A tryptophan sits in a loop of our target, sex-regulated protein janus-A from Endopterygota. Around it lie a short helix with acidic side chains and a loop rich in glycine.

Here is the target: MLKAAAAALYRKNSNFLQGLRLLHKMSDQDLAKIPLVDIDEEGIFKYILIRVTGKETADGTEPSKLVVRGYADCEWHADIYERTQGTIKGTGLDTECLGGGRIEHNPEKKYLKVYGHSTGYGKADHAESKRVLLTKYKNYEIETSDEGY

And here is the starting design, a 94-residue helical minibinder: DRRERIVRRLQEIFREELRRRDVSDENRALYEALIRELNEILERFEDKPDRDFFRELVRLIDFVGDAVERDPDGRRPQERLQGFMQQVQREMRR

Every structure and binding effect we discuss is computed, with nothing measured in a laboratory.

That tryptophan is the target's W76, and the glycine-rich loop runs from H117 to K123. The binder faces them with its third and fourth helices. Each variant is built from, and compared with, the best design so far, our working design.

In the F63→Y, Q82→M variant, the predicted bond with the target is stronger than in the starting design. Binder position 63, on helix three, keeps an aromatic ring against the target's W76. On helix four, glutamine reaches only the target's G122, whereas methionine also lies along H117 and T119. That broader fit may explain the gain, though the replacements are not tested separately. Both carry forward.

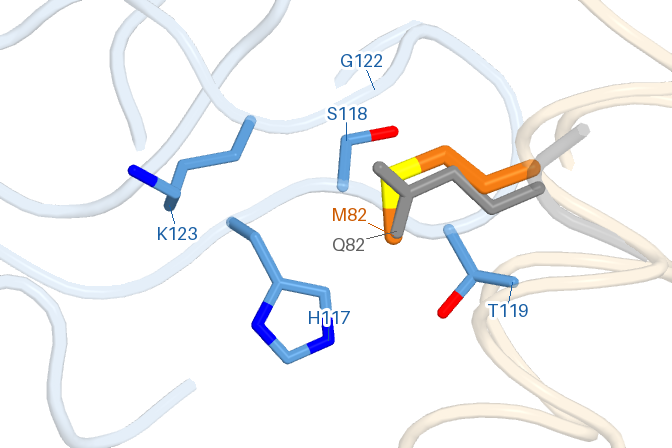
Q82→M beside the target's H117, T119 and G122, with the old side chain gray, the new one orange and target residues blue. Only one of the repeated predictions is pictured each time, with dashes for its possible hydrogen bonds; the text follows the consensus of the predictions, so the two can differ.

For D66→F with M82→N, the prediction is a large regression. Phenylalanine, on helix three, touches the target's Y149 as aspartate did, but without the charge. The short, polar asparagine trades methionine's spread along the loop for a hydrogen bond to the target's T119 backbone, plausibly a poor exchange. We keep neither.

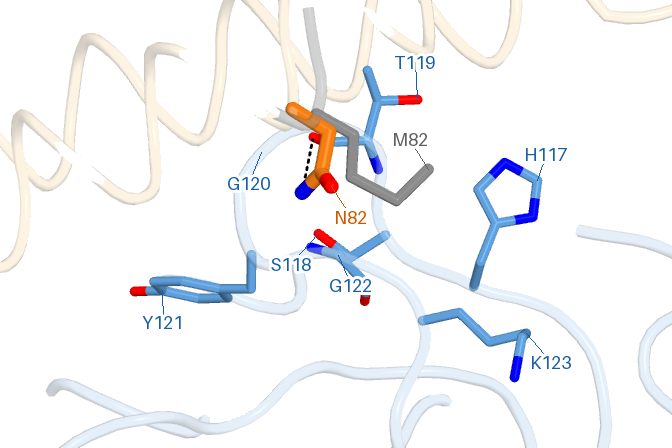
M82→N beside the target's H117, T119 and G122.

As a result of M82→Y and M85→L, predicted affinity falls sharply. Both methionines rest on the target's glycine-rich loop, M85 at G120. A rigid ring and a branched chain may fit there less easily, but the variant cannot be placed reliably, so that remains a guess.

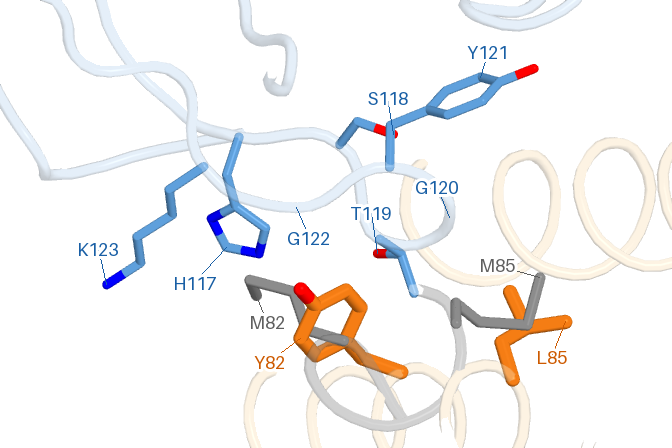
M82→Y and M85→L beside the target's H117, T119, G120 and G122.

In the R55→L, Q89→R variant, the modelled bond is about as strong as in the working design. Leucine, on helix three, gives up a salt bridge to the target's E82 and touches its Y81 instead. On helix four, position 89 switches its hydrogen bond from the target's C97 backbone to that of Y121. Gains and losses may cancel, and the working design stays.

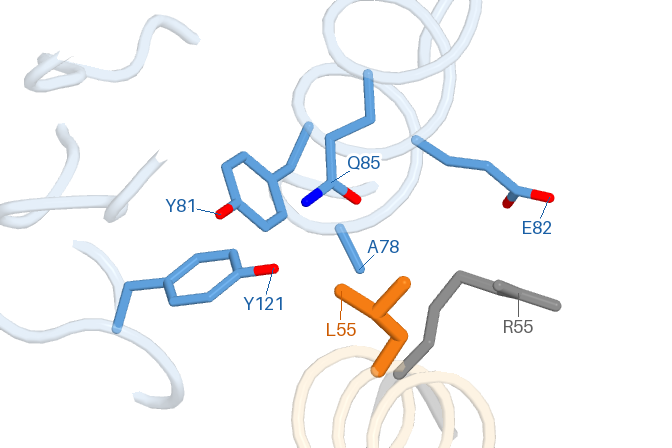
R55→L beside the target's A78, Y81 and E82.

With M85→K and R93→F, we get a large predicted setback. Lysine brings a charge to where methionine meets the target's G120. Phenylalanine cannot reproduce arginine's salt bridge to the target's D94 or its hydrogen bond to the T95 backbone. Either could hurt, but no trustworthy arrangement emerges to tell us.

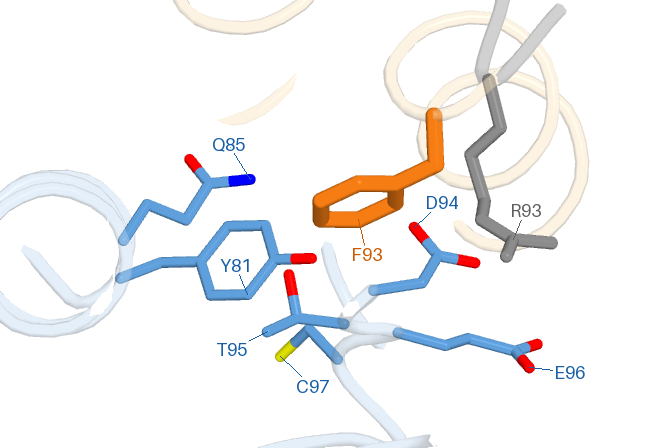
R93→F, laid onto the earlier design's pose, near the target's D94, T95 and E96.

After R59→F, L81→V and M85→L, expected affinity drops steeply. The binder's R59 lies against the target's W76 and pairs with D79, and phenylalanine cannot supply that charge. The binder's L81 only grazes the target's T119, while M85 covers G120. The docking is uncertain, so we cannot single out a cause.

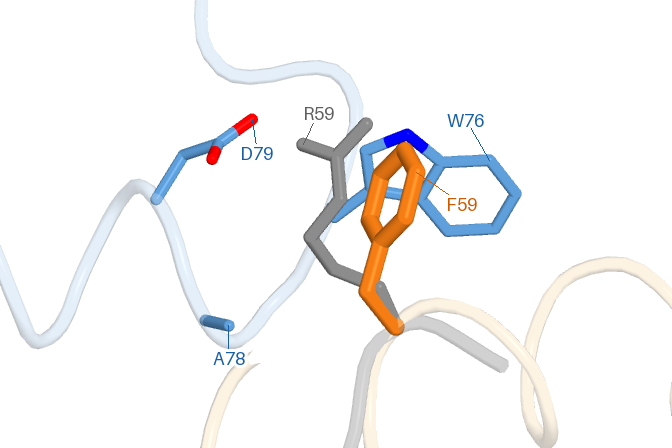
R59→F, laid onto the earlier design's pose, near the target's W76, A78 and D79.

In the E26→R, E46→K variant, the computed bond is much weaker than in the working design. Neither position, one in helix two and one in a loop, has lasting contact with the target before or after. The binder's R55 slips off the target's A78, but the contacts hardly explain so large a loss.

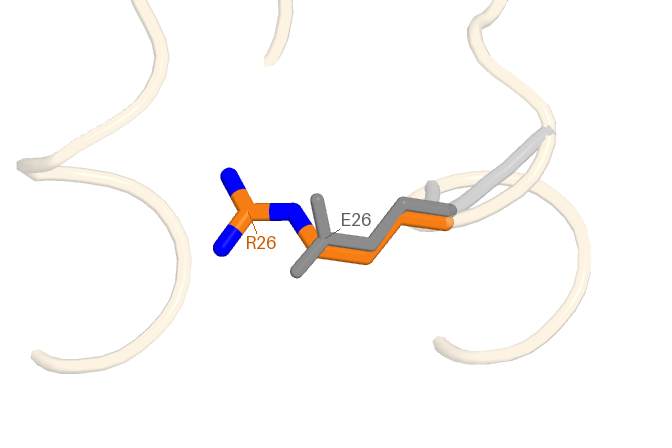
E26→R, with no target residue close enough to draw.

For I61→M, Q78→V and Q89→R together, the prediction is an improvement. Methionine, on helix three, keeps isoleucine's contact with the target's T119 and G120. Valine, on helix four, settles against the target's H117, which glutamine only brushed. Arginine leaves the target's C97 to lie along Y121 and hydrogen-bond to the backbone of G120 and Y121, a natural partner for its long, donor-rich side chain. The binder's D66 also gains a salt bridge to the target's R102, although that happened in the earlier Q89→R variant without a net benefit. All three carry forward and share the credit.

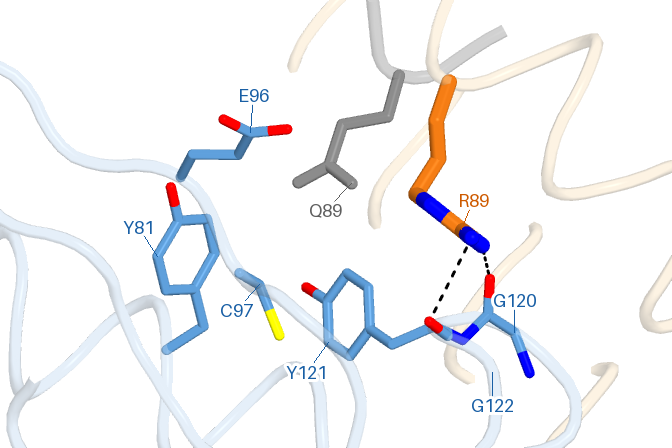
Q89→R beside the target's C97, G120 and Y121.

With Y63→H and R70→A, predicted affinity holds roughly steady. Histidine still offers a flat ring to the target's W76, and loop position 70 has no persistent contact in either form. The tryptophan seems to accept different rings, and the working design is unchanged.

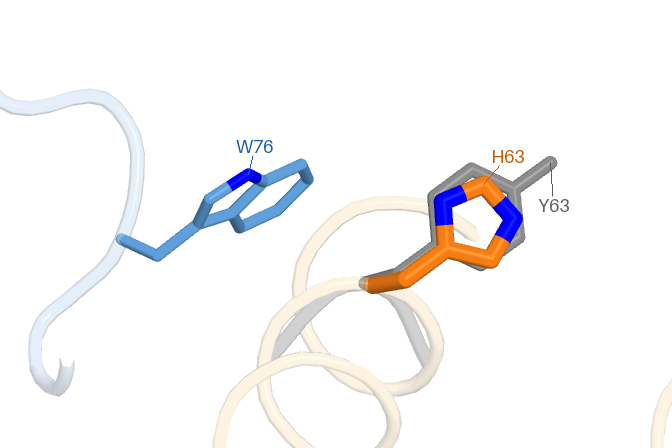
Y63→H beside the target's W76.

In the R55→E, E69→K variant, the predicted bond is far weaker than in the working design. Both replacements reverse a charge in a salt bridge: the binder's R55 pairs with the target's E82, and its loop residue E69 with the target's R102. Repulsion is a reasonable inference, though the variant finds no dependable placement.

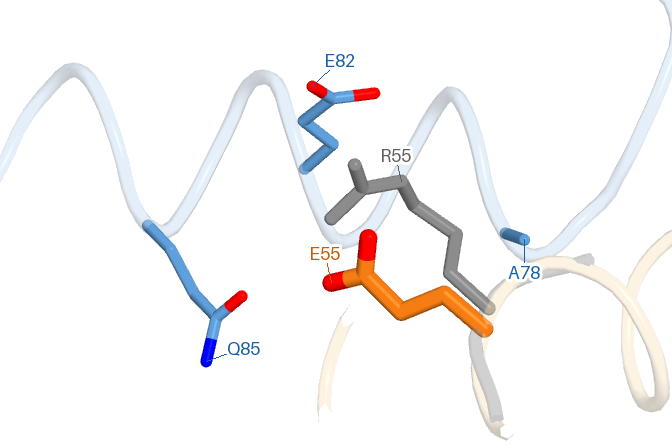
R55→E, laid onto the earlier design's pose, near the target's A78, E82 and Q85.

For R55→L with V58→A, we see a large predicted improvement. Leucine forgoes the salt bridge and nestles against the target's A78 and E82. A turn along helix three, alanine keeps valine's contact with the target's Y121 but releases A78 and G120. The binder's R51 gains a hydrogen bond to the target's Q85, and its D62 regains one to the G120 backbone. Leucine brought no net gain in its earlier pairing, so perhaps the smaller neighbor lets the helix seat better. Both carry forward.

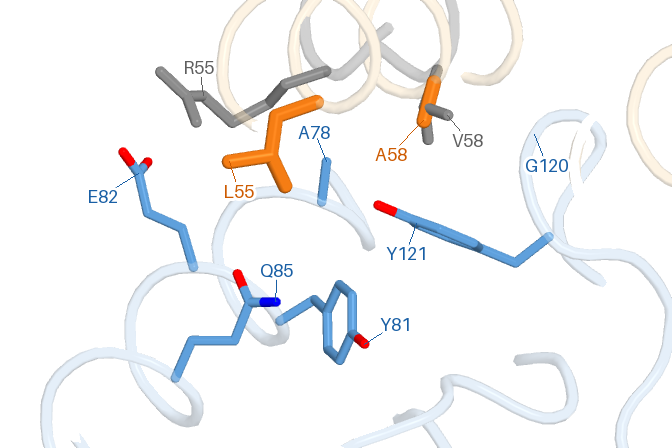
R55→L and V58→A beside the target's A78, E82 and Y121.

As a result of R20→Q, R21→P and D50→N, computed affinity decreases. The first two sit in a binder loop and the last in helix three, all without regular target contact, old or new. The binder's A58 and M85 even gain contact with the target's G120, so the interface does not account for the decline.

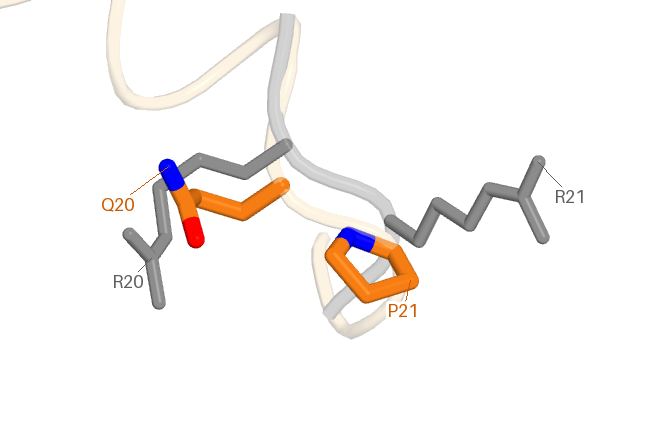
R20→Q and R21→P, with no target residue close enough to draw.

In the L55→R, V78→L variant, the modelled bond is much weaker than in the working design. Arginine still touches the target's A78 and E82, but without its former salt bridge, and hydrogen-bonds to the target's Q85 while the binder's R51 loses that partner. The larger leucine at binder position 78 leaves the target's T119 for Y149. Either shift could be costly.

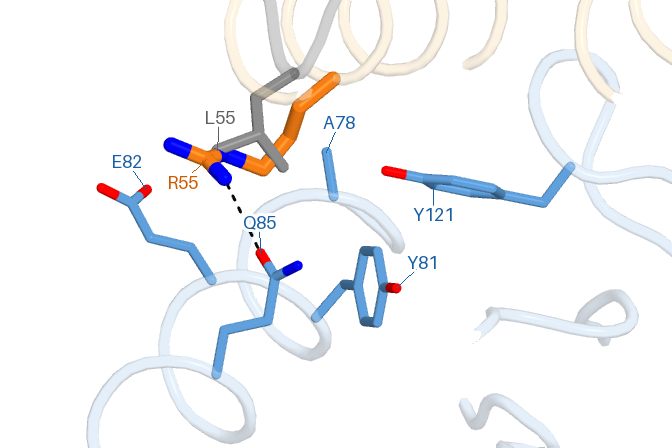
L55→R beside the target's A78, E82 and Q85.

With L81→Y and M82→E, the forecast is a large step backward. On helix four, tyrosine loses even leucine's faint touch on the target's T119. Glutamate keeps T119 but drops methionine's contacts with H117 and G122, again suggesting that this patch prefers a flexible, nonpolar partner.

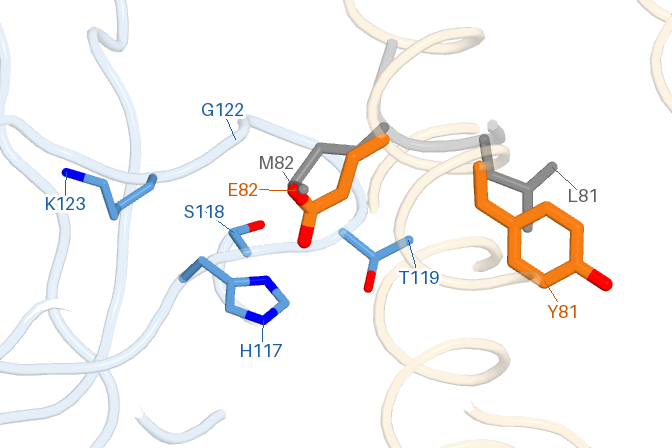
M82→E and L81→Y near the target's H117, T119 and G122.

Following M61→E and D66→E, predicted affinity falls a long way. Position 61 would press a charge against the target's T119 and G120. Position 66 keeps its charge, but extra length could disturb its salt bridges to the target's K46 and R102. With no reliable model of the complex, both explanations are tentative.

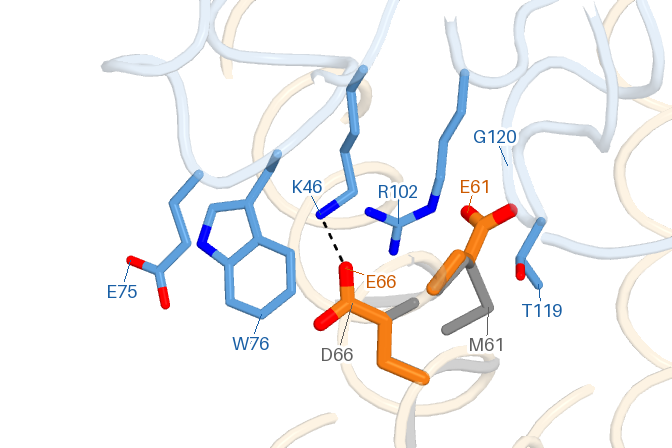
D66→E and M61→E near the target's K46, R102, T119 and G120.

The best design overall is therefore the one reached with R55→L and V58→A, which also carries F63→Y, Q82→M, I61→M, Q78→V and Q89→R. It is predicted to bind far better than the start, with a confidently modelled interface.

Its sequence is: DRRERIVRRLQEIFREELRRRDVSDENRALYEALIRELNEILERFEDKPDRDFFLELARLMDYVGDAVERDPDGRRPVERLMGFMQQVRREMRR

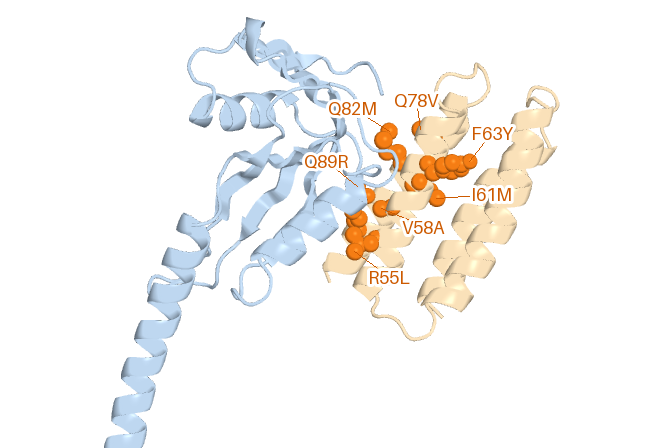
The final complex, with the target pale blue, the binder pale orange and side chains that differ from the start as orange spheres.

So what does this target want? Remembering that the replacements always came in groups, the predictions favor nonpolar side chains along its glycine-rich loop: methionine at binder positions 61 and 82, and valine at 78. Against its short helix they favor leucine at 55, paired with a small alanine at 58. The target's W76 takes a ring from position 63.

Polar contacts complete the fit. The binder's D62 hydrogen-bonds to the target's H77, S118 and G120, and its R89 to the loop's backbone. The binder's R59 pairs with the target's D79 and E82, its D66 with K46 and R102, and its R93 with E96.

The predictions argue against short polar, charged or bulky residues at binder position 82, a charge at 61, replacing M85, and setting like charges face to face. They also advise care with charged residues away from the interface, where replacements can cost predicted affinity without touching the target.